# Minibinder changes against a Streptomycetaceae OmpA family protein

A leucine stood out in the site on this target, an OmpA family protein from Streptomycetaceae. It sat in a loop just ahead of a β-strand, where the starting minibinder gathered hydrophobic side chains around it and hydrogen-bonded to its backbone. All structures and binding outcomes described here were computed, not measured.

Target sequence: MDPNDPDLKMPDGGTLGPSKVLDIVQVVEDLGGEERREDSNADIKFALQAEVLFGKDSAKLSSAANARIAAIAEEIKKQNATKVRVFGFTDNLGSSAHGDVLSKQRADAVHGVLSKELGPTVTYEIRGYGEQYPIASNSNEEGRKKNRRVEVSFPRGEGS

Starting binder: GQYLVTIFRKDGVFNFLVTPDKDDIIRIRDEDLNLEYQIDLNPKPGEPITARIYPKLPKKDKKKKLYSTDFEITLQPVIQ

Here is the predicted structure of the unmutated complex.
Amino acid sequence: MDPNDPDLKMPDGGTLGPSKVLDIVQVVEDLGGEERREDSNADIKFALQAEVLFGKDSAKLSSAANARIAAIAEEIKKQNATKVRVFGFTDNLGSSAHGDVLSKQRADAVHGVLSKELGPTVTYEIRGYGEQYPIASNSNEEGRKKNRRVEVSFPRGEGS
Amino acid sequence: GQYLVTIFRKDGVFNFLVTPDKDDIIRIRDEDLNLEYQIDLNPKPGEPITARIYPKLPKKDKKKKLYSTDFEITLQPVIQ
Repeated sequence: MDPNDPDLKMPDGGTLGPSKVLDIVQVVEDLGGEERREDSNADIKFALQAEVLFGKDSAKLSSAANARIAAIAEEIKKQNATKVRVFGFTDNLGSSAHGDVLSKQRADAVHGVLSKELGPTVTYEIRGYGEQYPIASNSNEEGRKKNRRVEVSFPRGEGS
Repeated sequence: GQYLVTIFRKDGVFNFLVTPDKDDIIRIRDEDLNLEYQIDLNPKPGEPITARIYPKLPKKDKKKKLYSTDFEITLQPVIQ
């Protein structure tokens, strides 16, 4: 506690627990949030909205999606990452079971492009999480768009 | 419950006594750097709690970049 910080006040009867240094993530989004990049010391994560990647209720990639996925593959090569996570997500509309299937199919489709770009030395964890782990409110369409996404994440670093 | 968030920067050390919102997210606005710090206390299982930095830079200042090595952020719960 900085004794020269006059705005810092402890509640009555409160004590401070152990100090934990947090990993820091810098977030950069394009207009509309169609693509988001999160950089931490350990990992890089890309989140792409499903509407940029697929048609409605589809796991078929659009032609525009390939360029975005190829750019992610180039970053994976730059970091010399050998393990990549590809996770799919939906909003909360429709059945949970449908969301689980669709989110996995979407993650699989993105994986298909990545694996062609990166070759057999990269391993993948591929999951469909359905409506779990929303990143925005499901109560409006703007939030639901953000939740309908595929995340691609991999370690930062060097291959040595 | 409440938390003490300490932000270490080259230009100083800043302390915030904060309460998470209803979604267990701590939000701290940094007016000097025009950014927001967000700490989600309920990450996915197996993932650590992180501090997310959202730049709110004006359009004309887009080339100004913030790197994770420019900050150290600590979190302490207030124990009652």

That leucine was target L22. Binder strand 5 paired with the target backbone from D23 to V27, while strand 6 followed the target loop from L22 back to G17. Each trial altered the incumbent, meaning the best design up to that point.

## Trial 1: Y54→K + E72→R + I73→L + Q76→A

Against the incumbent, this variant tied on predicted affinity and was not kept. In strand 6, A76 still touched target S19 but lost the glutamine's contact with L16 and its hydrogen bond to G17. Binder R72 and L73 gave up packing on target V21 and I24, and K54 approached the like-charged target R36. New packing on target L31 and M10 may have offset these costs.

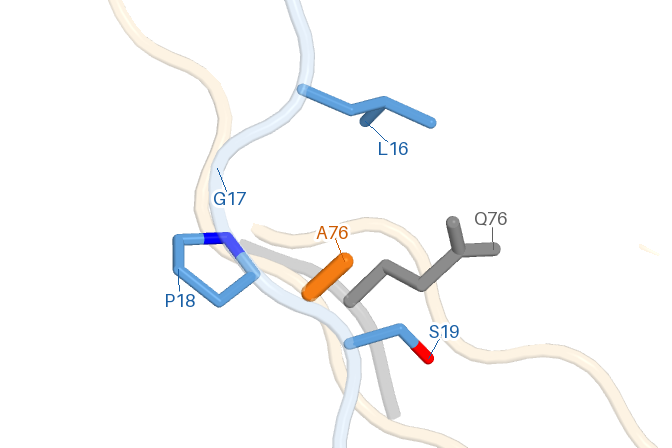
Binder Q76→A beside target L16, G17 and S19, with the old side chain gray, the new one orange and target residues blue. These views use one predicted model apiece and draw its polar contacts as dashes; the description keeps to bonds found in a majority of the models.

## Trial 2: L4→V + I53→N + E72→D

Checked in silico, these changes looked like a wash, and the starting design stayed. In strand 5, N53 kept the backbone bonds to target V25 and V27 and traded packing on I24 for a hydrogen bond to Q26, plausibly an even exchange. Binder V4 touched target M10 in place of L8, and the shorter D72 hardly reached target V21.

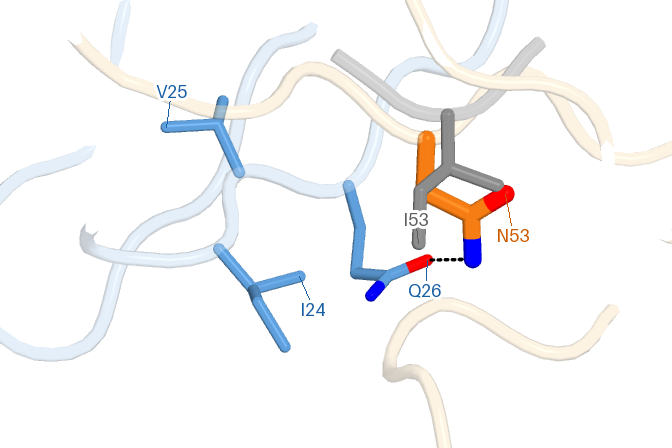
Binder I53→N with target I24, V25 and Q26.

## Trial 3: N15→Q + L17→Y + I49→M

In silico, the variant's affinity was on par with the incumbent's, so nothing was carried forward. In strand 2, Y17 lay along target L8 to P11 and bonded to the D7 backbone, while Q15 only grazed that segment. Binder M49 added a backbone bond to target D23. The added contacts brought no clear predicted gain.

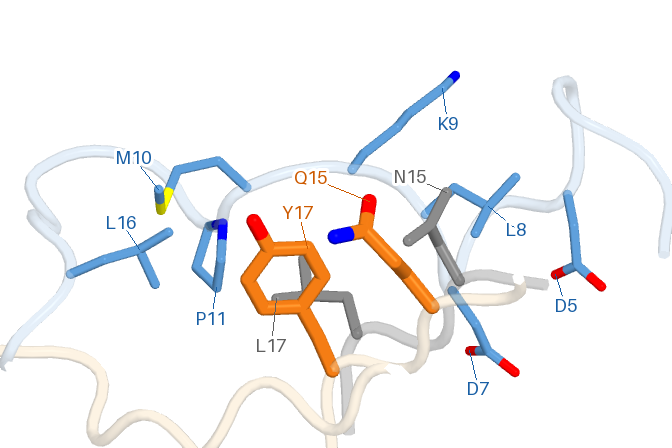
Binder L17→Y and N15→Q near target D7 through P11.

## Trial 4: L66→M + I73→V + P77→I

Against the incumbent, this variant lost on predicted affinity. The binder shifted and strand 6 changed register: I77 bonded to the backbone of target K20 instead of G17, and L75 took over the bond to target L22 from position 73. Unlike proline, isoleucine has a backbone NH to donate, which may have encouraged the new pairing. Binder M66 also lost the bond to target Q26.

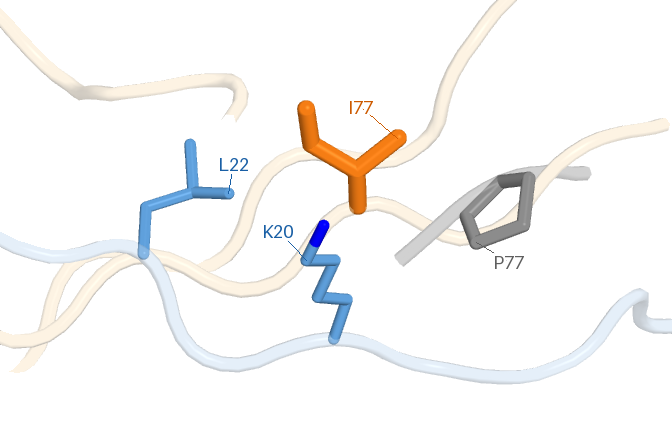
Binder P77→I with target K20 and L22, the old binder superimposed on the new pose.

## Trial 5: L4→I + I39→E + P55→W

Checked in silico, this set looked like a severe downgrade. No reliable binding arrangement emerged. Binder I39, in strand 4, had rested against target L22, and a carboxylate would be expected to suit that hydrophobic spot poorly. The bulky tryptophan near target V27, or the reshaped side chain beside target L8 and L16, could also have contributed.

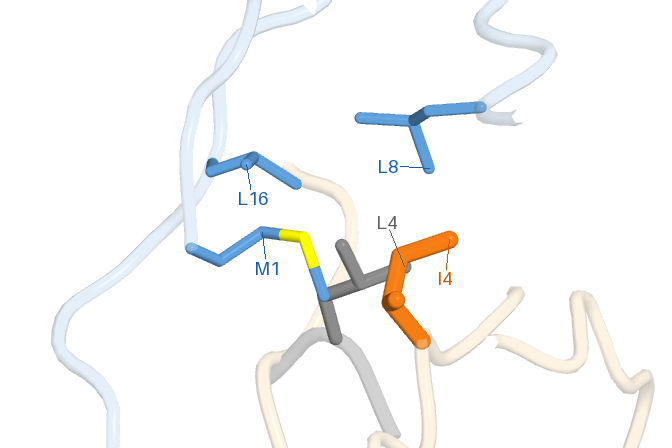
Binder L4→I with target M1, L8 and L16.

## Trial 6: T50→R + Y54→M + F71→I

In silico, affinity improved over the incumbent, and all three changes were carried forward. In strand 5, R50 kept the threonine's packing on target D23 and V25 and reached D43 to form a salt bridge. Arginine suited this surface in principle, with a long stem for packing and a positive tip for the acid. Binder M54 touched target R36 as well as V27, while position 71 still only brushed target I24. The salt bridge was a plausible source of the gain, though it was not tested alone.

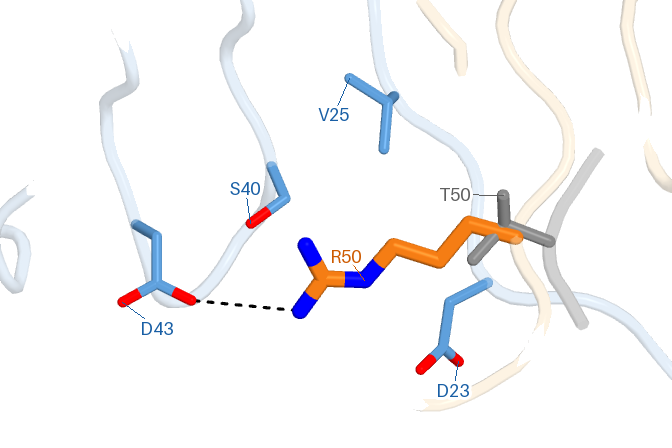
Binder T50→R with target D23, V25, S40 and D43.

## Trial 7: Q38→Y + I39→L + P45→K + T74→V

Against the new incumbent, this variant lost on predicted affinity. The binder's loop proline had rested on target Y133, whereas the lysine found no lasting partner, and neighboring K44 came away from target F87 and Y129. Loosening this aromatic patch was a likely cost. Binder L39 preserved contact with target L22, V74 lay against target S19 and V21, and Y38 made no stable contact.

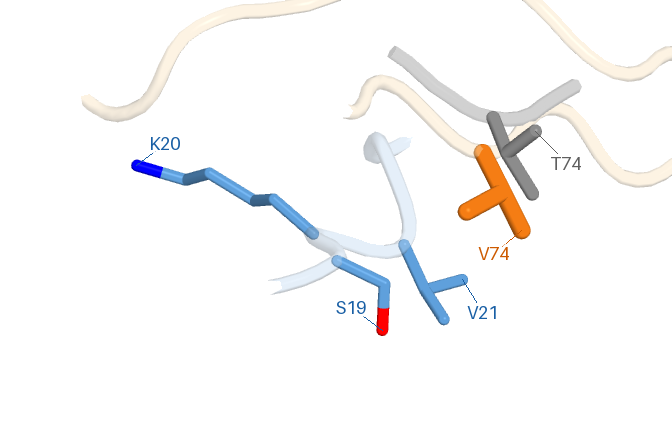
Binder T74→V with target S19, K20 and V21.

## Trial 8: D23→N + R52→K + S68→T + I73→V

Checked in silico, the combination looked like a wash and was set aside. Binder K52 reproduced the arginine's contacts, including the salt bridge to target E38, suggesting that either long, positive side chain could serve. V73 kept its backbone bond to target L22, so that change did not by itself force the slip seen in trial 4. Binder T68 gained a hydrogen bond to target Q26, while N23 only skimmed target P134.

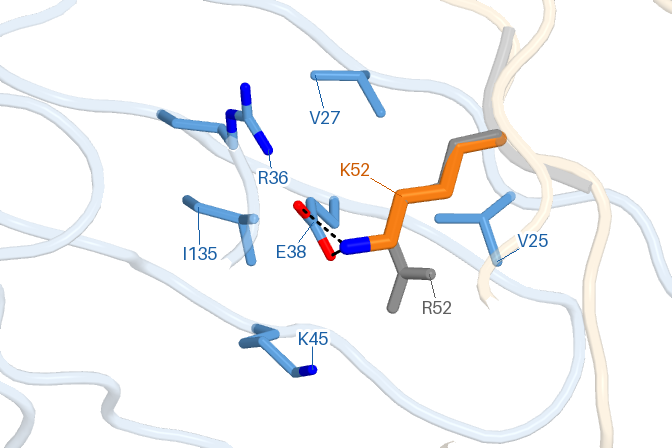
Binder R52→K among target V25, V27, R36, E38 and K45.

## Trial 9: R27→F + A51→K + E72→D

In silico, affinity declined steeply relative to the incumbent. The binder could not be placed with confidence. Its A51, in strand 5, had sat against target L22 while bonding to the backbone of D23 and V25, and a long, charged lysine probably fitted badly there. E72→D had appeared in a tie before, but the replacement of R27, which had touched target A136, could not be excluded as a cause.

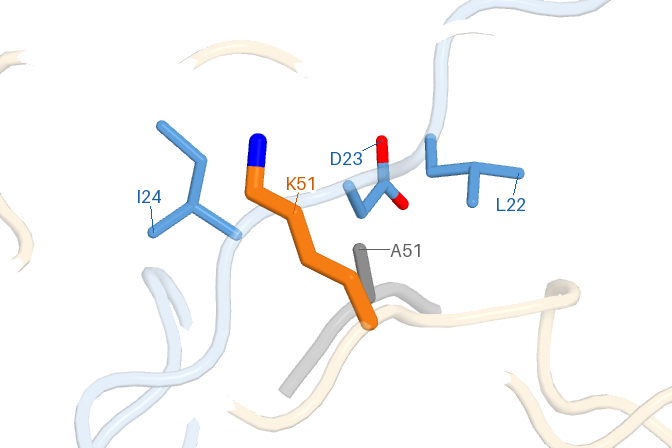
Binder A51→K with target L22, D23 and I24.

## Trial 10: R27→Y + A51→N + P55→T

Against the incumbent, this variant lost on predicted affinity. Binder N51 kept the alanine's contacts, T55 extended the backbone pairing to target E29, and Y27 bonded to the backbone of target S137. However, R50 lost its salt bridge to target D43, and R52 stopped packing on target E38. Those losses, or the cost of a polar amide against target L22, may have outweighed the longer pairing.

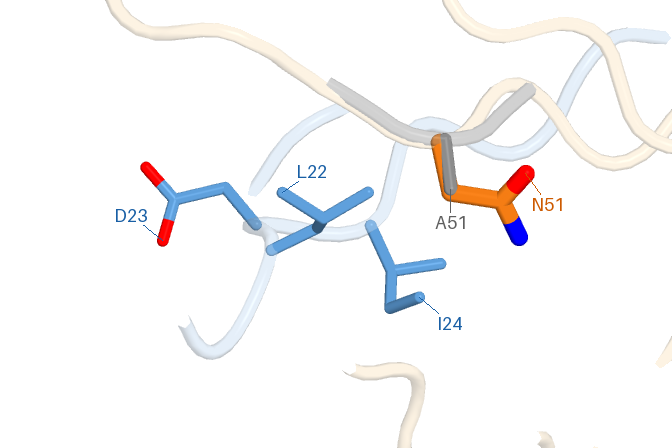
Binder A51→N with target L22, D23 and I24.

## Trial 11: P45→G + A51→Y + E72→D + I73→Y

Checked in silico, these changes looked like a major downgrade. The prediction gave no dependable complex. Tyrosines at binder positions 51 and 73 may have crowded target L22 and I24, and glycine removed the proline ring that had met target Y133. Every larger residue tried at position 51 accompanied a predicted loss, though always alongside other changes.

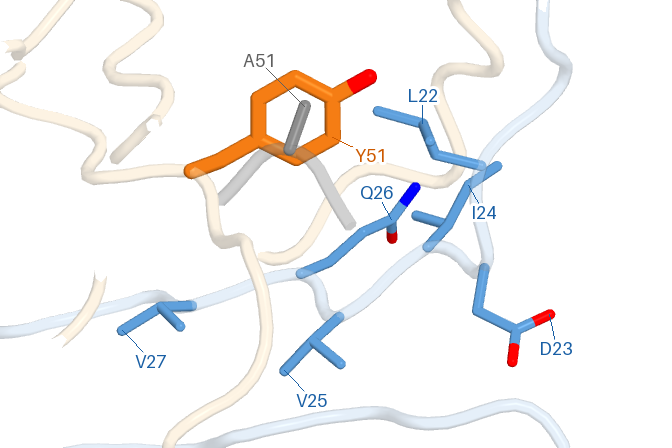
Binder A51→Y beside target L22 through V27.

## Trial 12: D23→H + I49→W + L66→K

In silico, affinity declined relative to the incumbent. The loop residue W49 lay on target K20 instead of L22, the binder shifted, and its K44 left target F87, F89 and Y129. Methionine had kept the L22 contact in trial 3, so the rigid indole was perhaps too bulky. Binder H23 also lost target P134, and K66 brought positive charge near target R37.

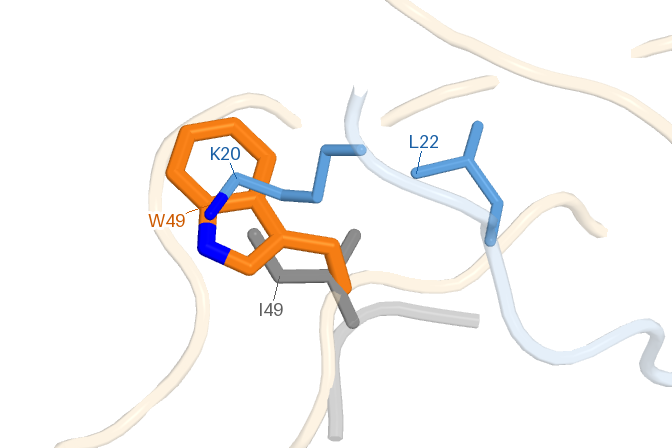
Binder I49→W with target K20 and L22, the old binder superimposed on the new pose.

## Trial 13: P43→K + E47→L + R50→W

Against the incumbent, this variant lost heavily on predicted affinity. Binder W50 still covered target D23 and V25 but could not form the salt bridge to D43, and L47 gave up the one to target R85. K43 found no partner, the binder moved, and K44 lost target F87 and F89. Hydrophobic bulk appeared to be a poor substitute for these charge pairs.

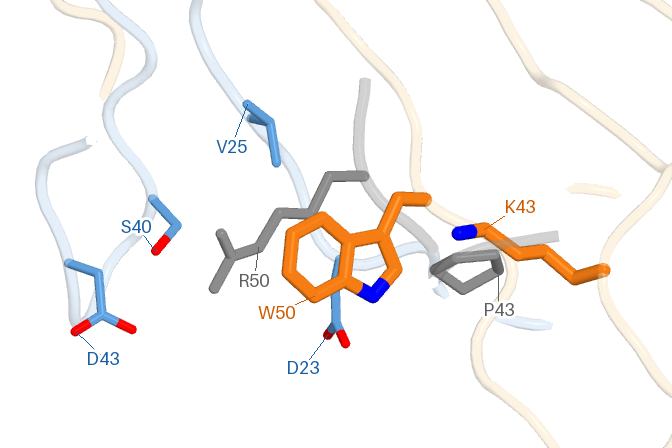
Binder R50→W and P43→K, shown with target D23, V25, S40 and D43.

## Trial 14: D23→N + K44→P + S68→V

Checked in silico, this set looked like an upgrade, and it became the incumbent. Binder K44 had formed a salt bridge with target E151 but also sat near the positive K45 and R149. Proline gave up the bridge, removed the likely repulsion and kept the packing on target F87, F89, Y129 and Y133. Nearby, binder N42 and P45 gained contacts with those tyrosines, and E47 paired with target K45.

Binder N23 bonded to the backbone of target A136, and the V68 backbone bonded to target Q26. Since D23→N had also featured in a tie, the proline was an attractive but unproven explanation.

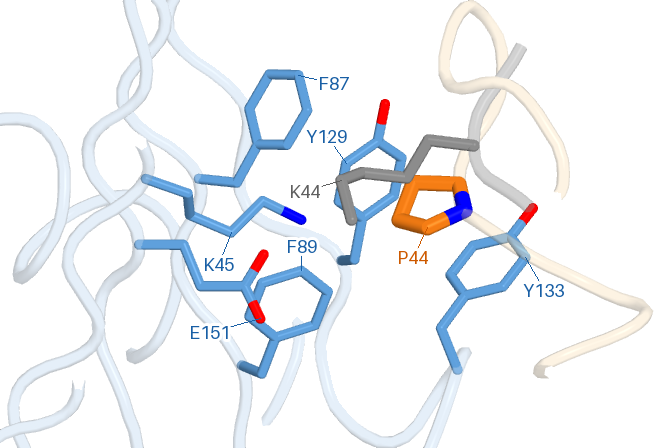
Binder K44→P with target K45, F87, F89, Y129, Y133 and E151.

## Trial 15: Q2→L + K22→E + T74→V + V78→E

In silico, affinity improved over the incumbent, and all four changes were kept. In a binder loop, E22 hydrogen-bonded to target S137, where lysine had made no lasting contact. In strand 6, E78 retained packing on target M10 and bonded to the G14 backbone, despite the nearby negative D12. These new bonds probably helped. Binder L2 made only glancing contact, and V74 repeated its contacts from the unsuccessful trial 7, leaving its role uncertain.

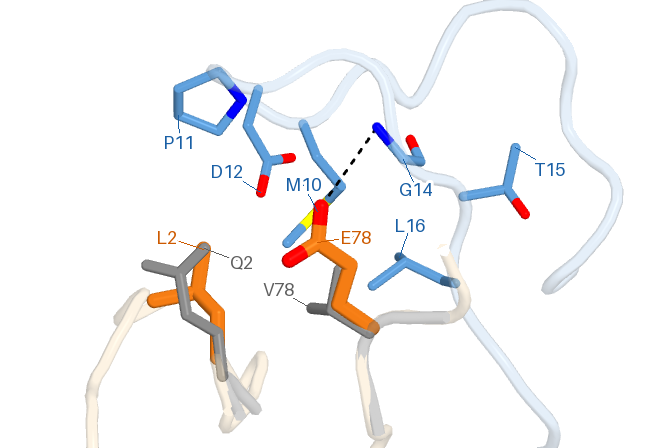
Binder V78→E and Q2→L near target M10, P11, D12 and G14.

## Trial 16: E22→L + R27→L + E78→D

Against the incumbent, this variant lost by a wide margin on predicted affinity. The leucines could not replace the hydrogen bonds from binder E22 to target S137 and from R27 to the backbone of target I135. Binder D78 kept the charge but lost its contacts, perhaps for lack of reach and nonpolar surface. Binder Q80 also lost its bond to target D12.

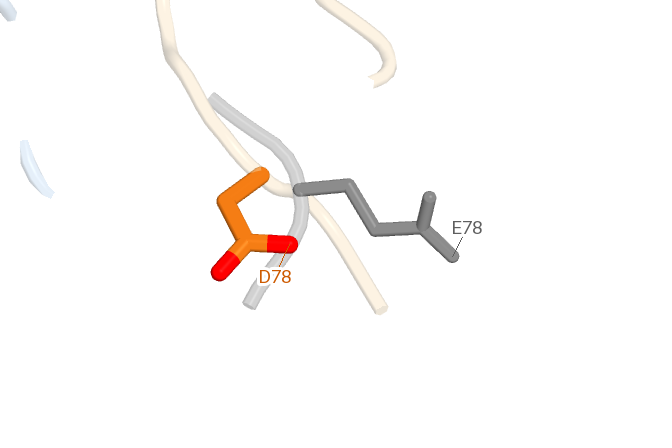
Binder E78→D, the old binder superimposed on the new pose, with no target residue near enough to draw.

## The resulting design

The best design overall came from trial 15 and combined the changes of trials 6, 14 and 15. It was predicted to bind far better than the start, with a confidently modelled interface.

Final binder: GLYLVTIFRKDGVFNFLVTPDENDIIRIRDEDLNLEYQIDLNPPPGEPIRARIMPKLPKKDKKKKLYVTDIEIVLQPEIQ

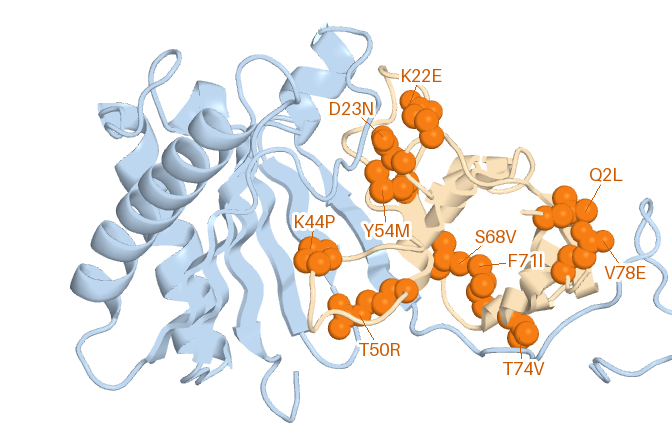
The whole final complex, with the target pale blue, the binder pale orange and side chains that differ from the start as orange spheres.

## What the predictions favored

The predictions favored backbone pairing through binder positions 51, 53, 73, 75, 77 and 79, held in its original register. Around target L22, they favored a small alanine at 51 and aliphatic side chains at 39, 49 and 75. Prolines at 44 and 45 suited the target's aromatic patch.

Around that core, the preferred designs had long, positive side chains at 50 and 52 for target D43 and E38, and glutamate at 47 for target K45. Binder E22, N23 and R27 supplied hydrogen bonds to the target's I135 to S137 loop, and E78 reached target G14.

The predictions argued against larger residues at 51, charge or aromatic bulk beside target L22, replacing the prolines at 45 and 77, and exchanging paired polar side chains for hydrophobic ones. Because every trial combined several changes, each of these preferences remained an inference.